Student: The target is a DksA/TraR C4-type zinc finger protein from an unclassified Microbacterium, possibly just one domain of it: MRTDRPAGTTMSAGELAQARRLLEAELDRRQDIIRELEPRAIPTIDPVAYLTAAATRRVMDQIDAALDRIAEGTYGRCVRCGAAIVAGRLEVIPHAETCIECQNDVEAA

The starting nanobody, numbered sequentially along its chain, is: EVQLVESGGGVVQPGGSLRLSCVASRIPVRLVVMAWYRQTPGNQRDWLATISRTGATAYADSVKGRFTVSRDNAKNTVYLQMNSLRPEDTALYYCRDLRYGYWGQGTLVTVSS

This is the structural model for those sequences.
Amino acid sequence: MRTDRPAGTTMSAGELAQARRLLEAELDRRQDIIRELEPRAIPTIDPVAYLTAAATRRVMDQIDAALDRIAEGTYGRCVRCGAAIVAGRLEVIPHAETCIECQNDVEAA
Amino acid sequence: EVQLVESGGGVVQPGGSLRLSCVASRIPVRLVVMAWYRQTPGNQRDWLATISRTGATAYADSVKGRFTVSRDNAKNTVYLQMNSLRPEDTALYYCRDLRYGYWGQGTLVTVSS
């Protein structure tokens, strides 16, 4: 829709293209996992498959949100405090929504 | 399952315009990130444009300023407006829903003099 906010991502076009590629590749991998697990992901039949599928869907939701932030021009900013997320964190977890400080606060709460 | 059908491809001279359509079934396009890609023979599919769930758009540098992605939620359709077409834009064009990973069959665009 819009990216007219004064503040936004500090990532270059090349860095955003890389992030988009990583997110899409991770989403593809997760889709394959869901496709394999979904037929047997029933709590009483295969509880491990059920829990794995649920966790996988939660990550896919985060990937969707990260792709939204790329298009919106806000990717790489912590959704809680607005600080830039350290590049090393995004290289490992491209769908990360929070900086390490805010992530620790959420988990401690 | 999600089904995506692209249309609007054809033959056009350099500098011309085309509008591609991608009609989705079984999923509302407003609820997923949708994207356009293109592919030439022997190559991987190249990303061109994305439209977010909120309607924000992003483009590859090679098409920025010439291509525009848009969405009509009432028709459950995503569009790719392609202006100032060049011979290197000749390709099979695909839409994709990024949540479930389905691809359409593609629509061929040929730009030749």
């Amino acid at each position: 829709m819009r990216t007219d906010r004064p503040a936004g991502t500090t990532m270059s076009a090349g860095e955003l293209a890389q992030a988009r590629r990583l997110l899409e590749a991770e989403l593809d991998r997760r889709q394959d996992i869901i496709r394999e697990l979904e037929p047997r992901a029933i709590p009483t039949i295969d509880p491990v498959a059920y829990l794995t599928a649920a966790a996988t869907r939660r990550v896919m939701d985060q990937i969707d949100a990260a792709l939204d932030r790329i298009a919106e021009g806000t990717y790489g900013r912590c959704v809680r405090c607005g600080a830039a997320i350290v590049a090393g964190r995004l290289e490992v977890i491209p769908h990360a929504e929070t900086c390490i400080e805010c992530q620790n606060d959420v988990e401690a709460a | 399952e999600v089904q995506l059908v692209e249309s609007g491809g054809g033959v056009v001279q350099p500098g011309g315009s085309l509008r591609l359509s991608c009609v989705a079934s079984r999923i509302p396009v407003r609820l997923v990130v949708m994207a356009w890609y293109r592919q030439t023979p022997g190559n991987q599919r190249d990303w061109l444009a994305t439209i977010s769930r909120t309607g924000a758009t992003a483009y590859a540098d090679s098409v920025k300023g010439r291509f525009t992605v848009s969405r009509d939620n009432a028709k459950n359709t995503v569009y790719l407006q392609m202006n100032s077409l060049r011979p290197e834009d000749t390709a099979l064009y695909y839409c994709r829903d990024l949540r479930y990973g389905y691809w359409g069959q593609g629509t061929l665009v040929t730009v030749s003099s």

Tutor: Every structure here is computed, and each verdict on binding comes from those models rather than from measurement.

Student: True or false: changing the binder's glycine 55 to lysine and glycine 101 to phenylalanine would favor binding.

Tutor: False; the pair is predicted to disfavor it. These positions lie in the binding loops CDR2 and CDR3. Neither the start nor the variant docks convincingly, so contacts cannot explain the drop.

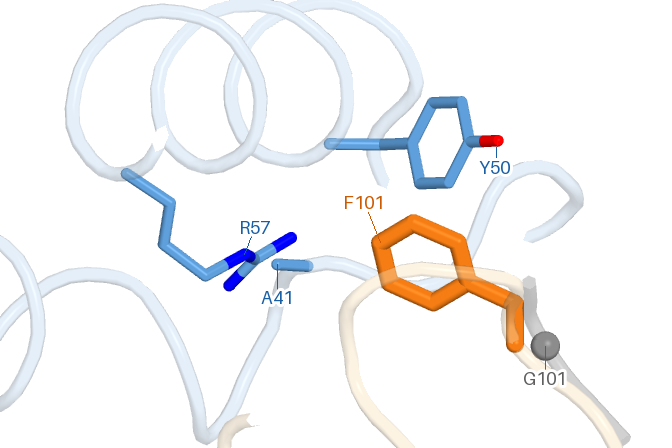
Glycine 101 to phenylalanine near target Ala41, Tyr50 and Arg57, with the old binder laid onto the new pose; old side chains are gray, new ones orange and target residues blue. Throughout, dashed lines are the polar contacts of just the one model drawn; only those that persist from model to model count as bonds in the text.

Student: Say we engineer in arginine 53 to lysine, arginine 96 to asparagine and arginine 99 to histidine. Gain, loss or no real change?

Tutor: A predicted loss. The loops give up positive charge, but without a reliable pose, that is only a possible cause.

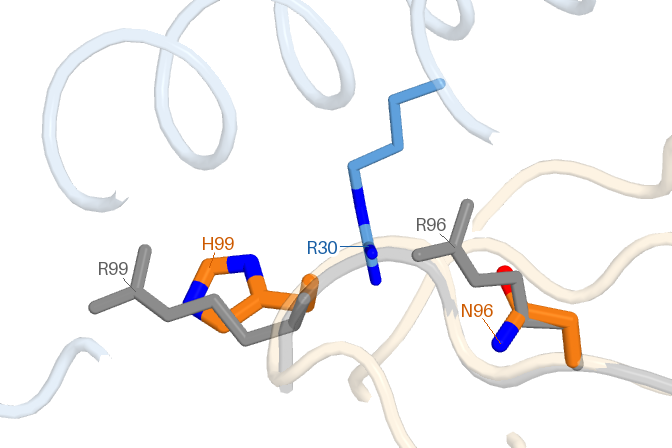
Arginine 99 to histidine and arginine 96 to asparagine near target Arg30, with the old binder overlaid.

Student: Is alanine 58 to isoleucine, with arginine 99 and tyrosine 100 both to phenylalanine, worth pursuing?

Tutor: No, it is predicted to bind worse. The more hydrophobic loops still find no convincing position on the target.

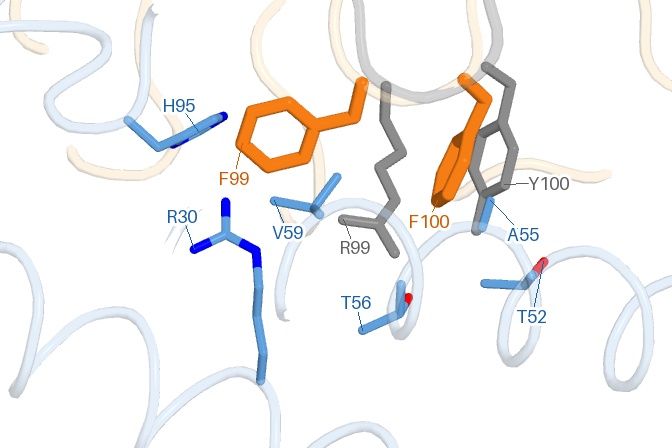
Arginine 99 and tyrosine 100 to phenylalanine near target Arg30, Thr56 and Val59, with the old binder overlaid.

Student: Can I order serine 52 to asparagine and glycine 55 to tyrosine without worrying about losing binding?

Tutor: No, predicted binding drops. Both edits add bulk to CDR2, though the docking is too uncertain to show whether that matters.

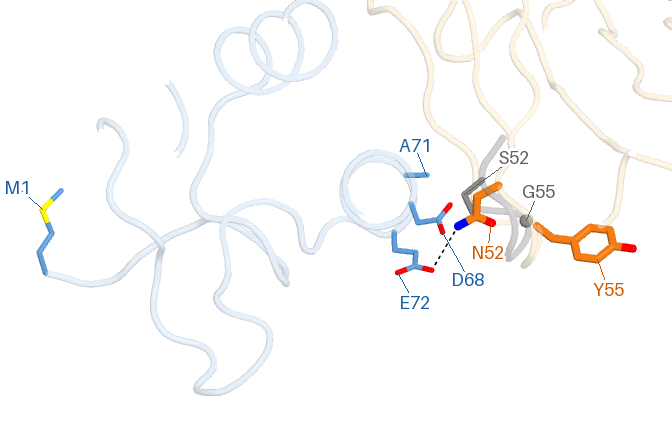
Serine 52 to asparagine and glycine 55 to tyrosine, with target Asp68, Ala71 and Glu72.

Student: We are deciding what to keep. Should glycine 55 to arginine with arginine 99 to proline bind worse than the start?

Tutor: Yes, worse in the prediction, again with no trustworthy pose. Each replacement of the binder's Gly55 so far accompanies a loss, perhaps because the loop needs its flexibility. The start remains the current lead.

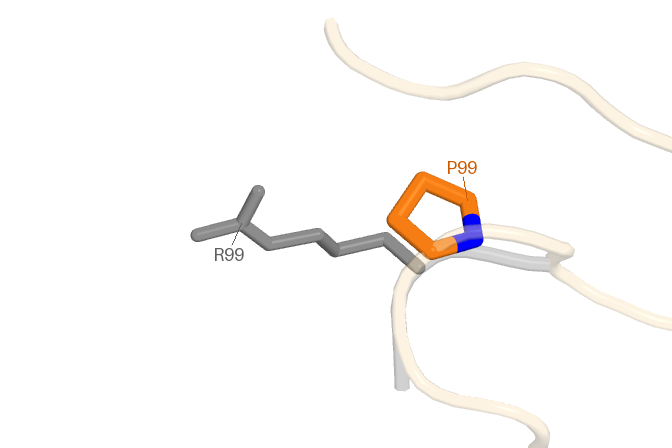
Arginine 99 to proline, with the old binder overlaid and no target residue close enough to draw.

Student: True or false: threonine 54 to arginine and tyrosine 100 to methionine would favor binding.

Tutor: True, predicted binding improves, and this becomes the current lead. A credible pose appears against the target's helices. In CDR2, Arg54 forms a salt bridge, a pairing of opposite charges, with target Glu72, which neutral threonine cannot do. In CDR3, Met100 has a backbone hydrogen bond with target Arg35. Either edit, or both, could be responsible.

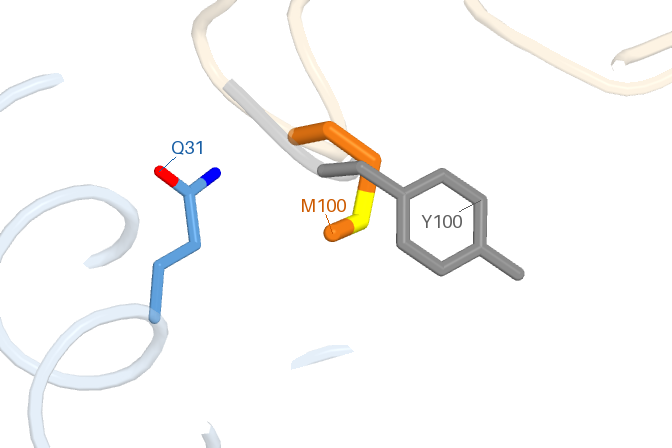
Tyrosine 100 to methionine, with target Gln31.

Student: Say we add arginine 96 to glutamine and methionine 100 to serine. Gain, loss or no real change?

Tutor: A large predicted loss, with no dependable pose. In the current lead, Arg96 of CDR3 pairs with target Asp28, and glutamine lacks the charge for that. Serine keeps a backbone for hydrogen bonding, so its share is less clear.

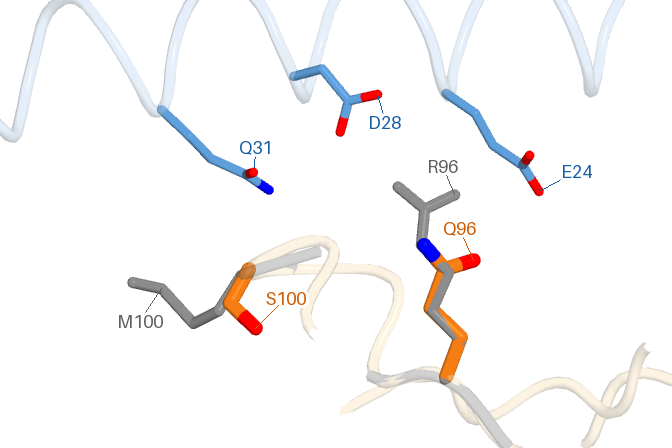
Methionine 100 to serine and arginine 96 to glutamine, laid onto the earlier pose near target Glu24, Asp28 and Gln31.

Student: Is valine 33 to isoleucine with arginine 53 to serine worth pursuing?

Tutor: No, it is expected to bind worse, and its placement becomes uncertain. The current lead's Val33, in CDR1, rests against target Leu67. Its Arg53 lies against target Asp64 and Asp68, making a salt bridge and a backbone hydrogen bond with the latter. Serine probably lacks the reach and charge for this acidic patch.

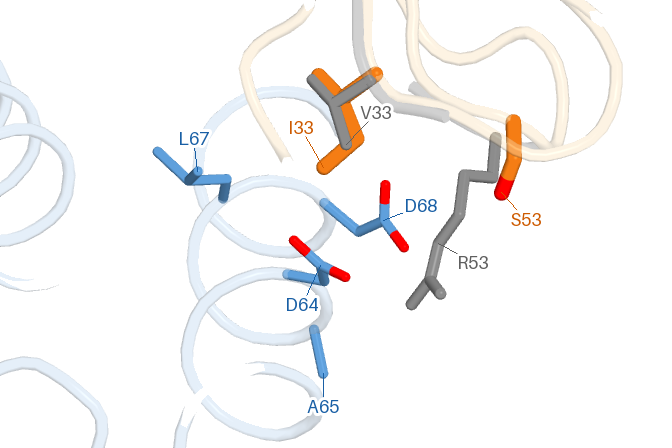
Arginine 53 to serine and valine 33 to isoleucine, laid onto the earlier pose near target Asp64, Leu67 and Asp68.

Student: Can I safely order valine 33 to phenylalanine and methionine 100 to arginine?

Tutor: No, predicted binding falls sharply and the docking is unreliable. A ring may not fit where valine meets target Leu67, and the new arginine might be repelled by target Arg35, methionine's partner.

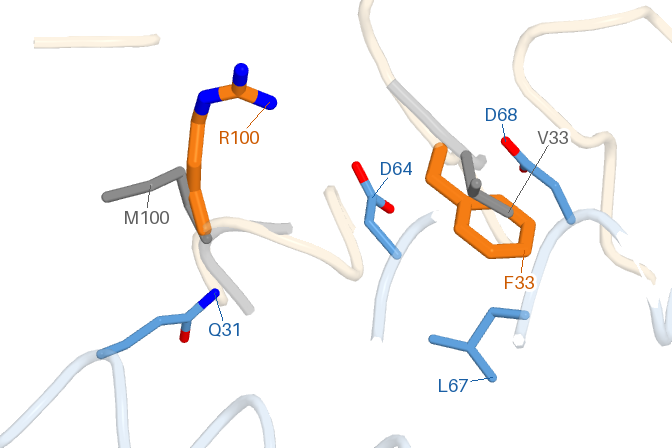
Valine 33 to phenylalanine and methionine 100 to arginine, with target Gln31, Asp64, Leu67 and Asp68.

Student: Should arginine 53 to lysine, arginine 54 to tryptophan and arginine 96 to glutamine bind worse than the current lead?

Tutor: Yes, far worse in the model, with no settled pose. These arginines pair with target Asp68, Glu72 and Asp28, respectively. Tryptophan and glutamine are uncharged, while lysine offers fewer hydrogen bonds, so the effects may add up.

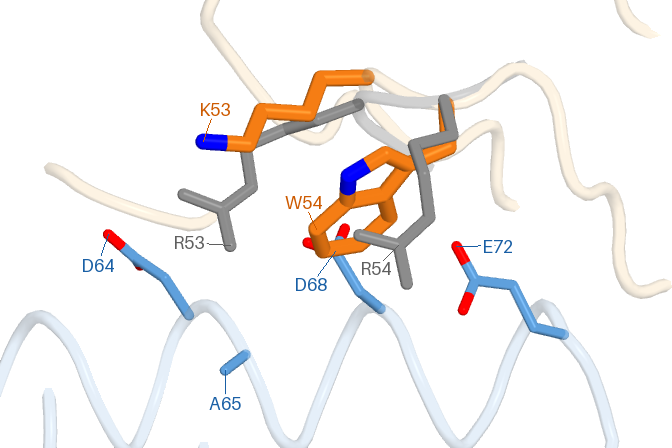
Arginine 53 to lysine and arginine 54 to tryptophan, laid onto the earlier pose near target Asp64, Asp68 and Glu72.

Student: True or false: valine 33 to tyrosine with arginine 99 to lysine would favor binding.

Tutor: False; predicted binding is much weaker and the pose doubtful. The binder's Arg99 bridges target Asp61 and Asp64, lies against Met60 and has a backbone hydrogen bond with Gln31. Lysine preserves the charge, so I suspect another ring crowding target Leu67, though the edits are not separated.

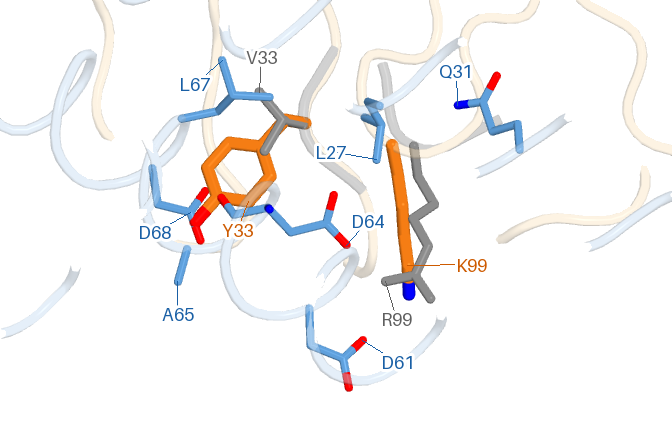
Arginine 99 to lysine and valine 33 to tyrosine, laid onto the earlier pose near target Asp61, Asp64 and Leu67.

Student: Say we introduce arginine 53 to tyrosine and glycine 101 to asparagine. Gain or loss, or neither?

Tutor: A large predicted loss, without convincing docking. The binder's Gly101 only grazes target Gln31, so losing Arg53's salt bridge to target Asp68 seems the likelier cause.

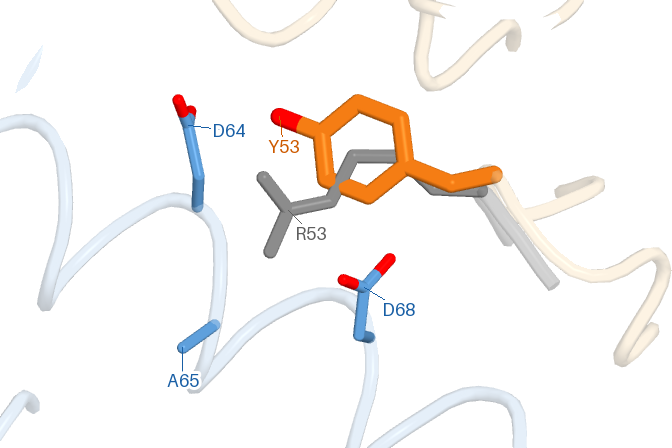
Arginine 53 to tyrosine, laid onto the earlier pose near target Asp64, Ala65 and Asp68.

Student: Is threonine 57 to aspartate with leucine 98 to serine worth pursuing?

Tutor: Yes, it is predicted to bind far better and becomes the current lead. In CDR3, Leu98 lay against target Leu67, whereas Ser98 hydrogen-bonds to target Asp64. Binder Val33 gains a backbone hydrogen bond with that aspartate and nestles against it and Asp68. Some contacts go: binder Ser52 leaves target Asp68, and binder Arg99 leaves target Gln31 and Met60.

The smaller, polar serine may let the binder settle closer to the acidic helix. Position 57 in CDR2 only brushes target Ala71 before and after, but aspartate could still contribute.

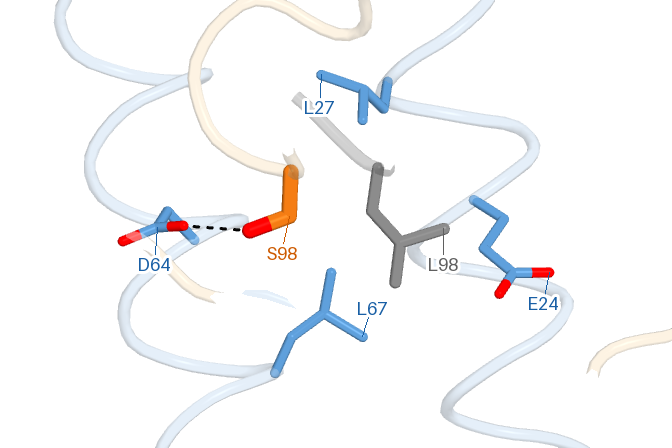
Leucine 98 to serine, with target Glu24, Leu27, Asp64 and Leu67.

Student: Can I order serine 98 to isoleucine and methionine 100 to threonine without losing binding?

Tutor: No, expect a steep drop, with no reliable pose. Isoleucine has no hydroxyl for target Asp64. Branched threonine might also disturb the backbone hydrogen bond that Met100 now has with target Gln31.

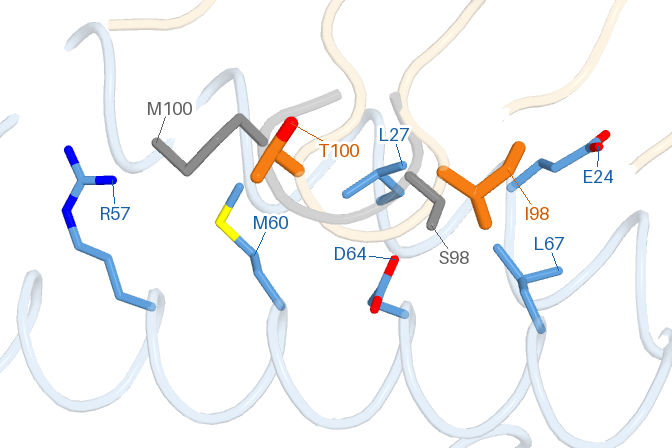
Serine 98 to isoleucine and methionine 100 to threonine, laid onto the earlier pose near target Leu27, Met60 and Asp64.

Student: Should methionine 100 to tryptophan with tyrosine 102 to histidine bind worse than the current lead?

Tutor: Yes, it is modelled as worse, although it still docks. Trp100 leans on target Met60 in place of the Gln31 hydrogen bond, and His102 loses tyrosine's faint touch on target Gln31. Binder Ser52 and Arg99 regain their earlier contacts, but binder Val33 loses its hold on target Asp64, and framework Tyr37 stops resting on target Glu24. The bulky ring may push the binder back toward its earlier seating.

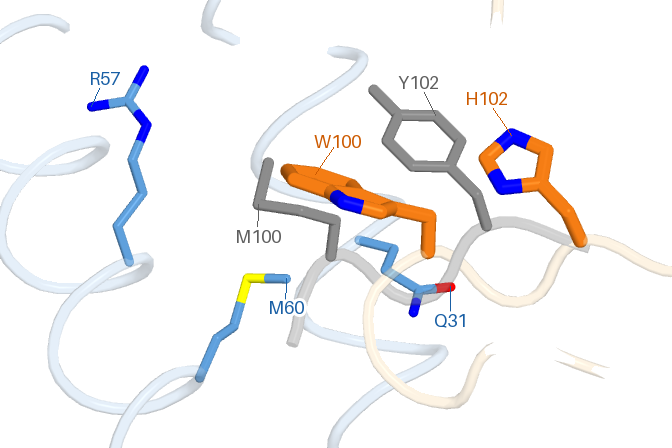
Methionine 100 to tryptophan and tyrosine 102 to histidine, with target Gln31, Arg57 and Met60.

Student: True or false: valine 33 to threonine, arginine 53 to serine and serine 98 to leucine would favor binding.

Tutor: False; the predicted loss is large and the pose uncertain. All three original residues engage target Asp64: Val33 by packing and a backbone hydrogen bond, Arg53 now by a salt bridge, and Ser98 by a hydrogen bond. Disturbing them together plausibly undoes the center of the interface.

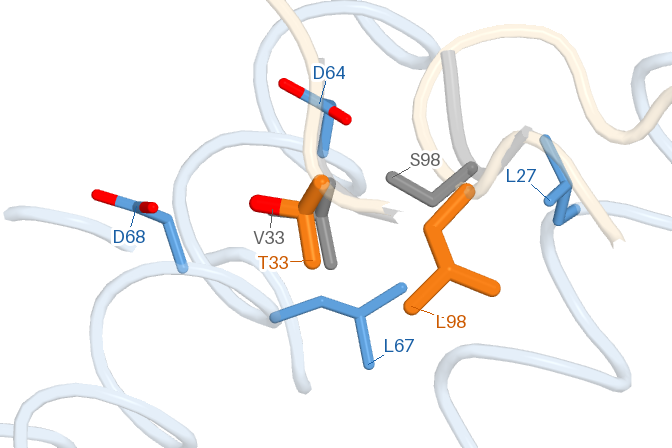
Serine 98 to leucine and valine 33 to threonine, laid onto the earlier pose near target Asp64, Leu67 and Asp68.

Student: Say we engineer serine 52 to glutamate and alanine 58 to tyrosine. What happens to binding?

Tutor: A large predicted loss, with no credible docking. The binder's Ser52 hydrogen-bonds to target Glu72, so glutamate would likely bring like charges together. Its Ala58 just skims target Ala71, leaving tyrosine's role unclear.

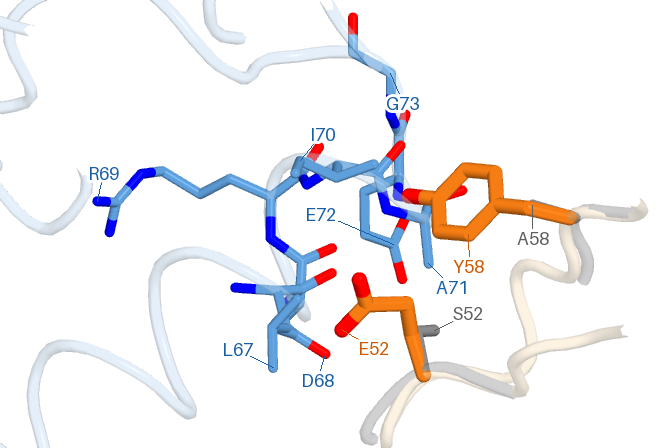
Serine 52 to glutamate and alanine 58 to tyrosine, laid onto the earlier pose near target Asp68, Ala71 and Glu72.

Student: Is the variant with valine 32 to isoleucine, arginine 54 to lysine and arginine 99 to glycine worth pursuing?

Tutor: No, it should bind far worse by the prediction, and its pose is unresolved. In the current lead, Val32 and Arg54 only graze target Asp64 and Glu72, respectively. Arg99 pairs with target Asp61 and lies against Asp64, so removing its side chain is the likeliest cause.

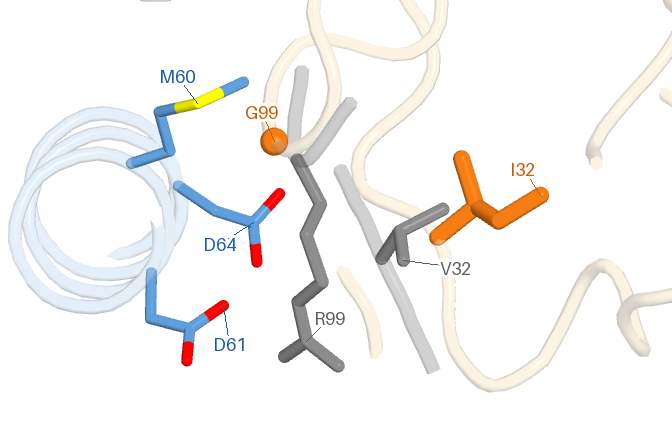
Arginine 99 to glycine and valine 32 to isoleucine, laid onto the earlier pose near target Met60, Asp61 and Asp64.

Student: Can I order alanine 58 to glutamate, arginine 99 to lysine and glycine 101 to isoleucine without worrying about binding?

Tutor: Yes, predicted binding improves, making this the current lead. Where alanine hardly met the target, Glu58 pairs with target Arg20 and rests on Ala71. Lys99 keeps the salt bridge to target Asp61 but gives up the Asp64 contacts. Ile101 trades glycine's backbone hydrogen bond with target Gln31 for one with Arg35, and packs against target Ile34 and Arg35. Binder Arg96, Ser98 and Tyr102 also gain contacts with target Gln31, Leu27 and Arg35, respectively.

The new charge pair and hydrophobic packing plausibly help, though no edit is isolated. Lysine being tolerated here also points to Tyr33 as the trouble in their earlier pairing.

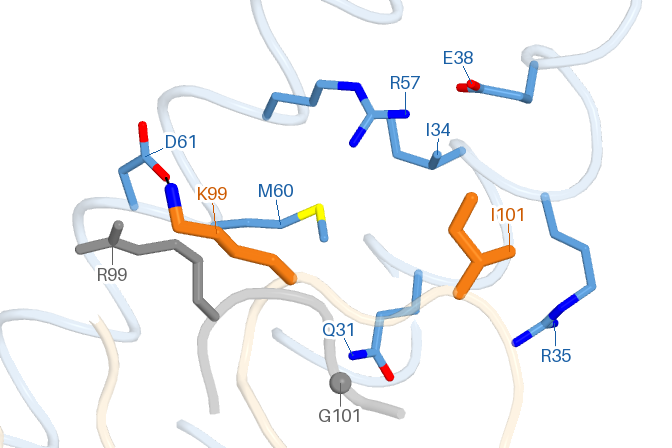
Arginine 99 to lysine and glycine 101 to isoleucine, with target Gln31, Ile34, Arg35 and Asp61.

Student: Which design is best overall?

Tutor: That last one, carrying Arg54, Asp57, Glu58, Ser98, Lys99, Met100 and Ile101. It is predicted to bind far better than the start, with moderate confidence in the interface: EVQLVESGGGVVQPGGSLRLSCVASRIPVRLVVMAWYRQTPGNQRDWLATISRRGADEYADSVKGRFTVSRDNAKNTVYLQMNSLRPEDTALYYCRDSKMIYWGQGTLVTVSS

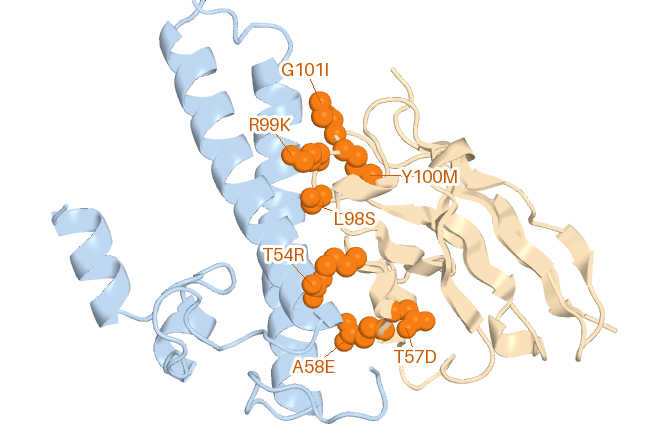
The final complex, with the target pale blue, the binder pale orange and side chains that differ from the start as orange spheres.

Student: So what does this target want from a binder?

Tutor: The predictions favor positive side chains facing its acidic helices: binder Arg53 at target Asp64, Arg54 at Glu72, Arg96 at Asp28, and lysine or arginine at 99 for Asp61. Binder Glu58 supplies the opposite charge for target Arg20.

They also favor small hydroxyl side chains at binder positions 52 and 98, for target Glu72 and Asp64, and a compact Val33 against target Asp64, Leu67 and Asp68. Binder Met100 holds target Gln31 through a backbone hydrogen bond, while hydrophobic Ile101 covers target Ile34 and Arg35. From the framework, Tyr37 and Trp47 meet target Glu24 and Arg20.

The models argue against rings at binder position 33, replacing Arg53 or Met100, removing the charge at 96 or 99, an acid at 52 and bulky hydrophobic residues at 98. Because every trial combines edits, each of these preferences remains an inference.